# Nanobody designs against a putative Fe-S oxidoreductase

The target is a putative Fe-S oxidoreductase from *Desulfotignum phosphitoxidans*.

Target sequence: MALPLRKEPVKPGPCMKCGACCAFYSVALQDTDDDRGVPLDLIKGDRISGWFMKGTQAMSPRCAALEGAVGTRVTCAIYMARPGVCRDFPRSWENGRENPLCDRARMVYGLQPFSSH

Starting nanobody, numbered sequentially along the chain: QVQLVESGGGLVQAGGSLRLSCAASGSIGFILLQGWYRQAPGKERELVAAINSRGQTVYADSVKGRFTISRDNAKNTVYLQMNSLKPEDTAVYYCNFDLLNLEGGYPIYESYWGKGTPVTVSS

Structure prediction before any mutation:
Amino acid sequence: MALPLRKEPVKPGPCMKCGACCAFYSVALQDTDDDRGVPLDLIKGDRISGWFMKGTQAMSPRCAALEGAVGTRVTCAIYMARPGVCRDFPRSWENGRENPLCDRARMVYGLQPFSSH
Amino acid sequence: QVQLVESGGGLVQAGGSLRLSCAASGSIGFILLQGWYRQAPGKERELVAAINSRGQTVYADSVKGRFTISRDNAKNTVYLQMNSLKPEDTAVYYCNFDLLNLEGGYPIYESYWGKGTPVTVSS
Repeated sequence: MALPLRKEPVKPGPCMKCGACCAFYSVALQDTDDDRGVPLDLIKGDRISGWFMKGTQAMSPRCAALEGAVGTRVTCAIYMARPGVCRDFPRSWENGRENPLCDRARMVYGLQPFSSH
Repeated sequence: QVQLVESGGGLVQAGGSLRLSCAASGSIGFILLQGWYRQAPGKERELVAAINSRGQTVYADSVKGRFTISRDNAKNTVYLQMNSLKPEDTAVYYCNFDLLNLEGGYPIYESYWGKGTPVTVSS
């Protein structure tokens, strides 16, 4: 019996034209991620060093789940299963507050910080 | 350790110009991003301008066309040319370097800030 294929509906948003943080920061998996279904072939690490999304612990980081070109059009191949740190990371002004980590990653890629408006 | 020293601030009349400089000393690794921020009394610190390792620049909307960020990589120095100054530009200006350094063979991402240089624009 084959499991049903699930297509995640993709709603366009500012991060779909960005991807900077997925290509700048380390993405560590937390204990609360154990049941999210992150594909094992996209994870790297061990019990001692901890577990990370592949590609996010390199000198030129880029999450292995990130598809597309930073700054133009990107998608996360595992959006519905993405780690908690990704779910909990607001873009700047998403919650009415600046997120300097979002702004920093964008500026490293030559992108203007998101505006408050 | 890296130390940042700003210079070039002061008192200037509206419509005037100032050029801020920020020089880094110490063991500089790879410069990822250099920026200027400002904070006016009673307000939050805000981005003014930034320049990345590829020379790409961003500006706050309030300063576009009047301010220019530039750098001299040989001197590890970033500049802010401020033209057509307005009283609303009055603030303490801070420089910021985001660096990639190596410690024990591992890349370490570090952010350094200057102590700030006051700019006062009189009407």

All structures and binding outcomes here come from computational prediction, and none is measured in an experiment.

## Design 1: F30->R

F30->R comes out about level with the starting nanobody in the prediction. In CDR1, F30 has no lasting contact with the target, whereas the arginine hydrogen-bonds to the backbone of target M59. Binder Y106 also gains a hydrogen bond to target S49. These bonds bring no clear benefit, so the starting sequence remains the reference, the best design so far.

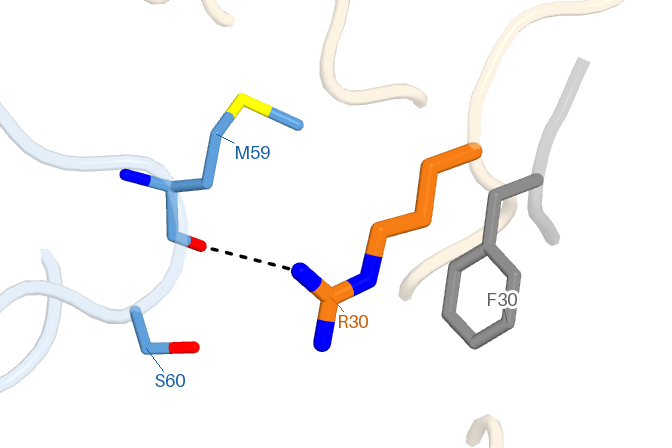
F30->R near target M59 and S60, with the old side chain in gray, the new one in orange and target residues in blue. These views use one predicted model apiece and draw its polar contacts as dashes; the text counts only contacts that most of the models share.

## Design 2: L100->R

With L100->R, the design comes out ahead in the prediction. The CDR3 leucine touches only target M59. Arginine lies against target F24, M59 and P61 and hydrogen-bonds to the backbones of F24 and M59. It probably suits this spot because its long stem covers nonpolar surface while its tip donates hydrogen bonds to backbone carbonyls. This design becomes the reference.

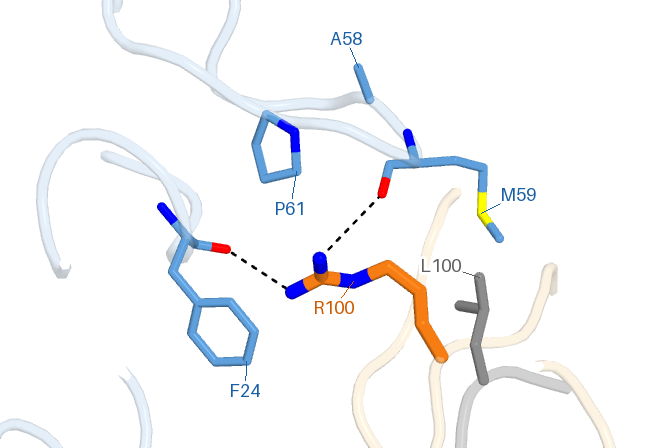
L100->R with target F24, A58, M59 and P61.

## Design 3: L33->E + N52->D

The prediction puts L33->E + N52->D far behind, with no reliable placement on the target. In the reference, L33 of CDR1 rests against target R104, M107 and V108, while N52 of CDR2 hydrogen-bonds to the backbone of the latter two. Glutamate would bring charge onto a largely nonpolar patch, and aspartate lacks asparagine's hydrogen-bond donor. Either could be responsible, and neither is kept.

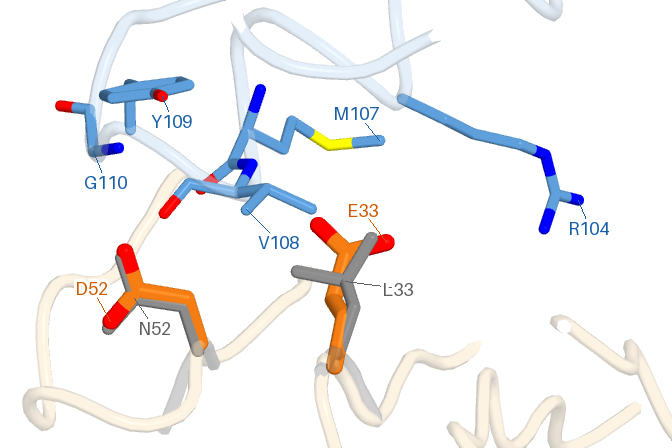
L33->E + N52->D laid onto the reference pose, beside target R104, M107, V108, Y109 and G110.

## Design 4: D98->I + Y106->F + Y109->L

Three CDR3 swaps, D98->I + Y106->F + Y109->L, together come out ahead in the prediction. Binder position 98 trades a salt bridge with target R104 for nonpolar contact with the same residue. Binder Y106 only grazes target S49 and Q57, whereas F106 settles against S49. Binder L109 keeps the tyrosine's contact with target F24 and adds Y25.

Hydrogen bonds from binder N52 to target M107 and from binder S111 to target R104 drop out. Better nonpolar packing may outweigh the polar losses, though no swap can be credited individually. All three enter the reference.

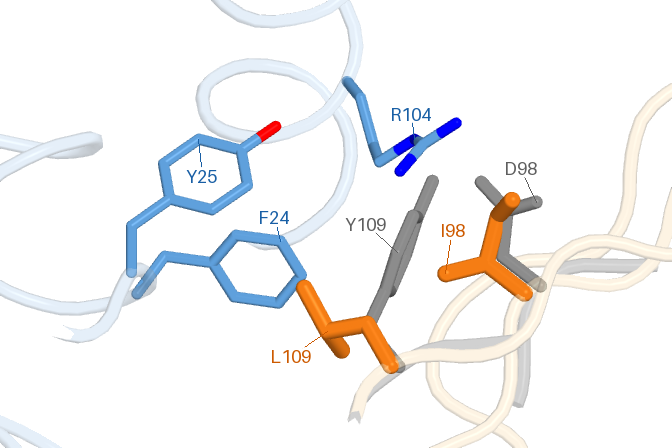
Y109->L and D98->I with target F24, Y25 and R104.

## Design 5: L32->Q + E103->R

L32->Q + E103->R moves ahead of the reference in the prediction. In CDR1, glutamine sits against target F24 just as leucine does. In CDR3, position 103 has no persistent target contact with either charge. The contacts do not explain the gain or show which swap supplies it. Both are carried forward in the new reference.

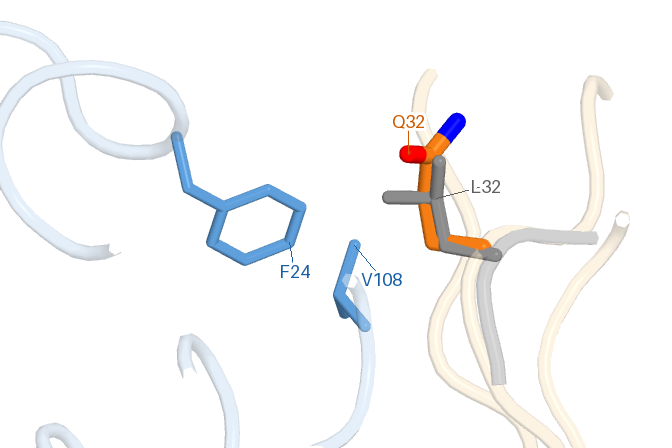
L32->Q with target F24 and V108.

## Design 6: F30->R + S53->N

The prediction barely separates F30->R + S53->N from the reference. Binder F30 now leans on target M59, and arginine preserves that contact while adding a hydrogen bond to target S60. Position 53 in CDR2 makes no regular contact as serine or asparagine. The reference stays as it is.

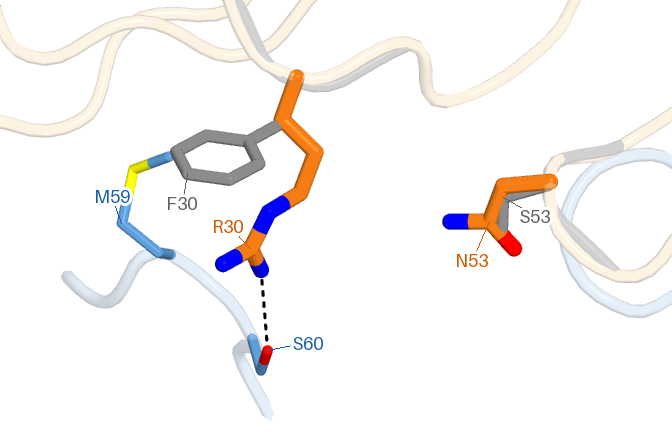
F30->R + S53->N, with target M59 and S60.

## Design 7: F30->R + Q56->N + I108->V

F30->R + Q56->N + I108->V also comes out about even in the prediction. Binder R30 retains the contact with target M59 and hydrogen-bonds to its backbone and to S60. The shorter N56 in CDR2 still reaches target G110, and CDR3 position 108 has no stable contact before or after. None of these swaps is adopted.

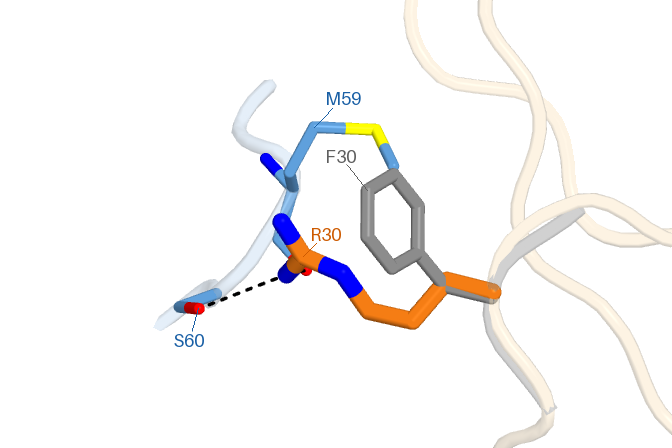
F30->R beside target M59 and S60.

## Design 8: F30->R

Alone on the current reference, F30->R is neither ahead nor behind in the prediction. Arginine again lies along target M59, as phenylalanine does, and adds hydrogen bonds to the M59 backbone and S60. If this spot is exposed, those bonds may simply replace bonds to water. F30 stays.

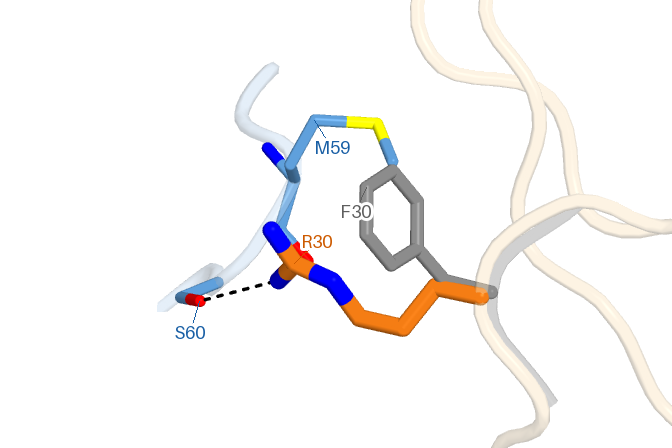
The single swap F30->R, with target M59 and S60.

## Design 9: T57->P

T57->P leaves the prediction essentially unchanged. Neither residue engages the target from this CDR2 position, and the binder appears to tolerate proline's more restricted backbone here. The reference keeps its threonine.

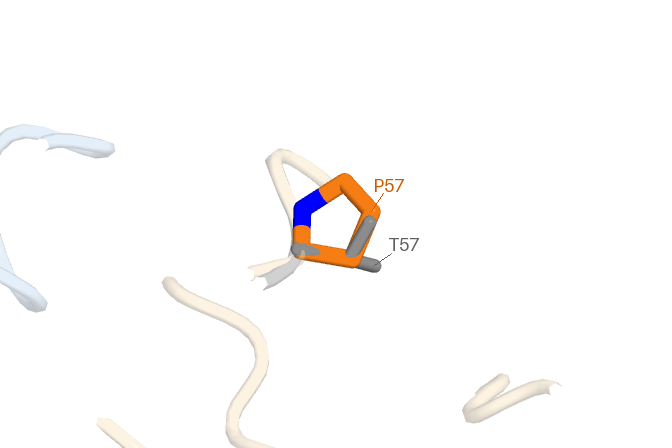
T57->P, with no target residue close enough to draw.

## Design 10: L33->P + L109->E

L33->P + L109->E falls far behind in the prediction and yields no trustworthy binding pose. The swaps remove the leucine covering target R104, M107 and V108 and the one covering target F24 and Y25. Proline may distort CDR1, and glutamate is a poor partner for aromatic faces, but their effects cannot be separated. Both leucines stay.

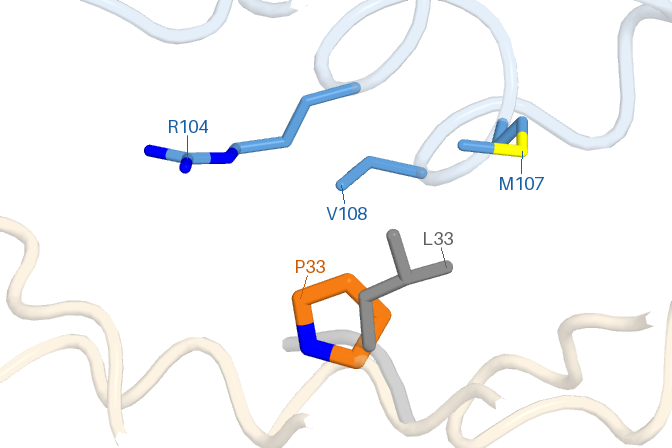
L33->P laid onto the reference pose, near target R104, M107 and V108.

## Design 11: F30->L + L33->Y + N101->H

For F30->L + L33->Y + N101->H, the prediction is far behind the reference, and the nanobody docks differently. Binder L30 loses the contact with target M59. Binder Y33 meets target I48 and S49 instead of R104, M107 and V108. In CDR3, N101 only brushes target M59, while H101 touches target L101. Tyrosine may be too bulky for the original site, although the other swaps could contribute. The design is dropped.

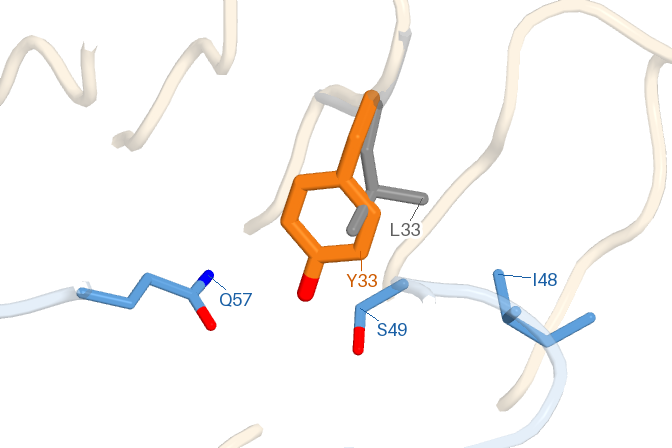
L33->Y with target I48, S49 and Q57, the old binder laid onto the new pose.

## Design 12: Q34->M + Q56->N

Q34->M + Q56->N roughly ties with the reference in the prediction. Position 34 in CDR1 makes no consistent target contact in either form. Shortening binder Q56 leaves only a glancing touch on target G110, which suggests that this contact contributes little. The reference is unchanged.

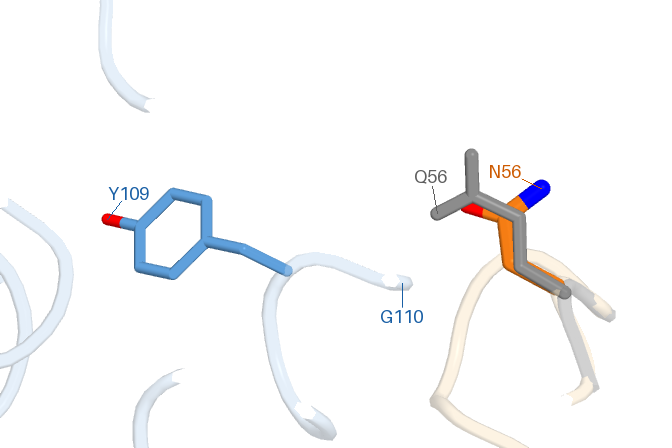
Q56->N near target Y109 and G110.

## Design 13: F30->V + R100->E + L109->N

The prediction places F30->V + R100->E + L109->N behind the reference, in a different pose. Binder V30 no longer reaches target M59, and E100 keeps none of arginine's contacts with target F24, M59 and P61. Binder N109 leaves target F24 and Y25 for S26, forming a backbone-to-backbone hydrogen bond. Glutamate cannot donate hydrogen bonds as arginine does, which plausibly adds to the loss of nonpolar contact. No swap is retained.

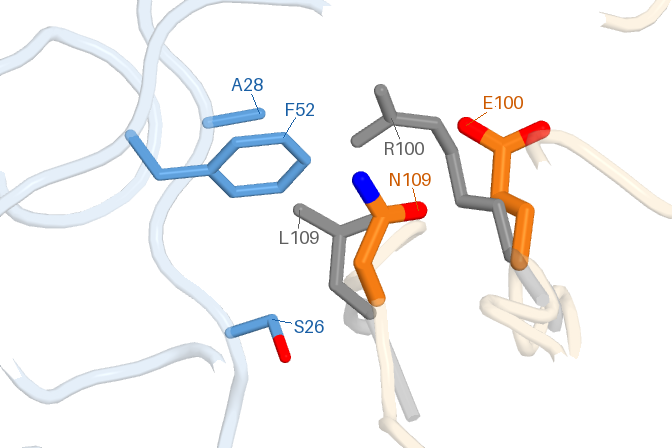
L109->N and R100->E with target S26, A28 and F52, the old binder laid onto the new pose.

## Design 14: Q32->L + R100->I + L109->P

Q32->L + R100->I + L109->P ends up far behind in the prediction. Binder L32 still meets target F24. Binder I100 touches only target M59, giving up arginine's backbone hydrogen bonds and wider reach, and P109 holds target F24 but not Y25.

Elsewhere, binder L102 loses target M59, and F106 shifts from target S49 to Q57, hinting that CDR3 rearranges. The result fits the earlier advantage of arginine over leucine at 100, but proline or the reversal at 32 may also matter. The reference stands.

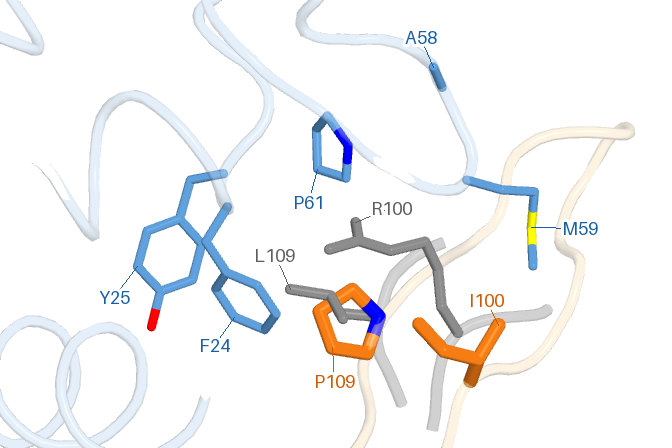
R100->I and L109->P with target F24, Y25, A58, M59 and P61.

## Design 15: V58->E + N101->L + L109->E

With V58->E + N101->L + L109->E, the design trails far behind in the prediction and finds no dependable pose. In the reference, V58 of CDR2 contacts target M107 and Q112, N101 skims target M59, and L109 covers target F24 and Y25. Placing carboxylates at nonpolar contacts is a likely cost, though the role of each swap is unresolved. All are discarded.

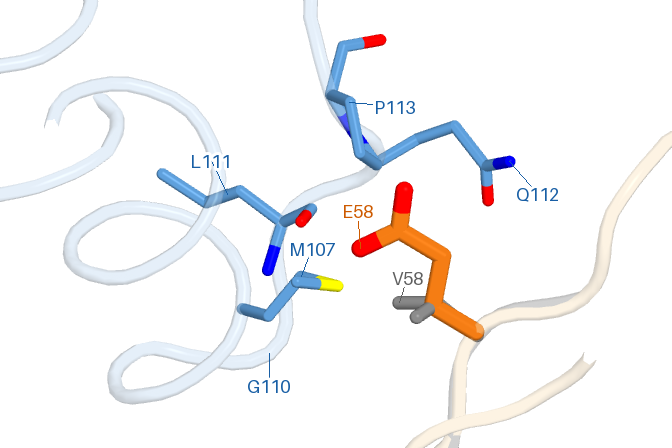
V58->E laid onto the reference pose, beside target M107, G110, L111, Q112 and P113.

## Design 16: Y59->L + I98->L + L109->K

Y59->L + I98->L + L109->K comes out far behind in the prediction. Binder position 59 in CDR2 keeps its hydrogen bond to target Q112, which uses the binder's backbone. Binder L98 touches target F24 as well as R104. Binder K109 contacts target F24 and hydrogen-bonds to its backbone, but loses Y25.

Meanwhile, binder R100 loses its own bond to that backbone and its contact with target P61, and F106 leaves target S49. Lysine may be competing with R100, though this is not isolated from the other swaps. The reference is retained.

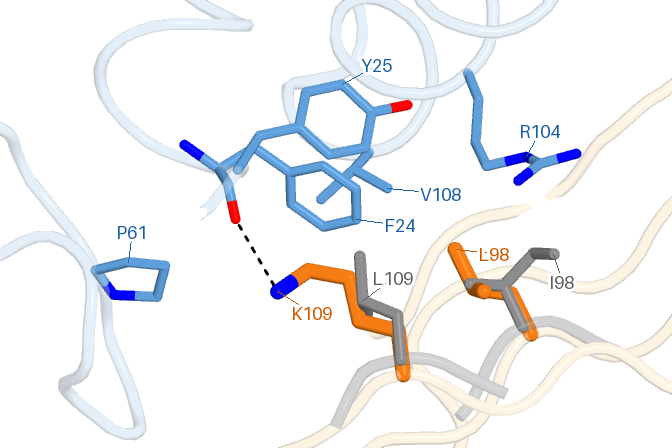
I98->L and L109->K with target F24, Y25, P61, R104 and V108.

## The best design and what the target wants

Design 5 is the best overall, carrying L32->Q + D98->I + L100->R + E103->R + Y106->F + Y109->L. It comes out far ahead of the start in the prediction, although confidence in its modelled interface is only moderate.

Final sequence: QVQLVESGGGLVQAGGSLRLSCAASGSIGFIQLQGWYRQAPGKERELVAAINSRGQTVYADSVKGRFTISRDNAKNTVYLQMNSLKPEDTAVYYCNFILRNLRGGFPILESYWGKGTPVTVSS

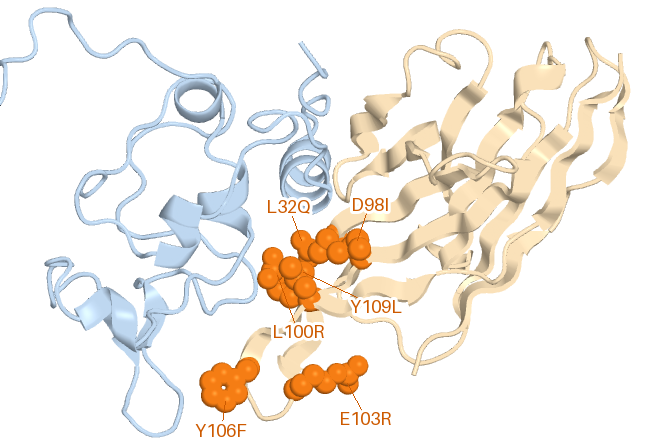
The whole final complex, with the target in pale blue, the binder in pale orange and side chains that differ from the start as orange spheres.

On the target's loop around M59, the predictions favor arginine at binder position 100, the only gain traced to a single swap. It spans target F24, M59 and P61 and bonds to the target's backbone. Binder F30, L102, F106 and P107 add contact with this loop and nearby target S49.

Elsewhere, the predictions favor mostly medium-sized nonpolar side chains. Binder L109 covers target F24 and Y25, while L33, I98, V58 and framework L47 meet the helix bearing target R104, M107 and V108. Binder N52 supplies hydrogen bonds to that helix's backbone, and the backbone of Y59 bonds to target Q112. Binder Q32 and R103 help as a pair, for reasons the contacts leave unclear.

The predictions argue against charge or proline at binder positions 33 and 109, tyrosine at 33, acidic residues at 52 and 58, and replacing R100, though most of this evidence comes from combined swaps. Extra hydrogen bonds from position 30 bring no clear predicted gain, nor do the swaps tried at 34, 53, 56, 57 and 108.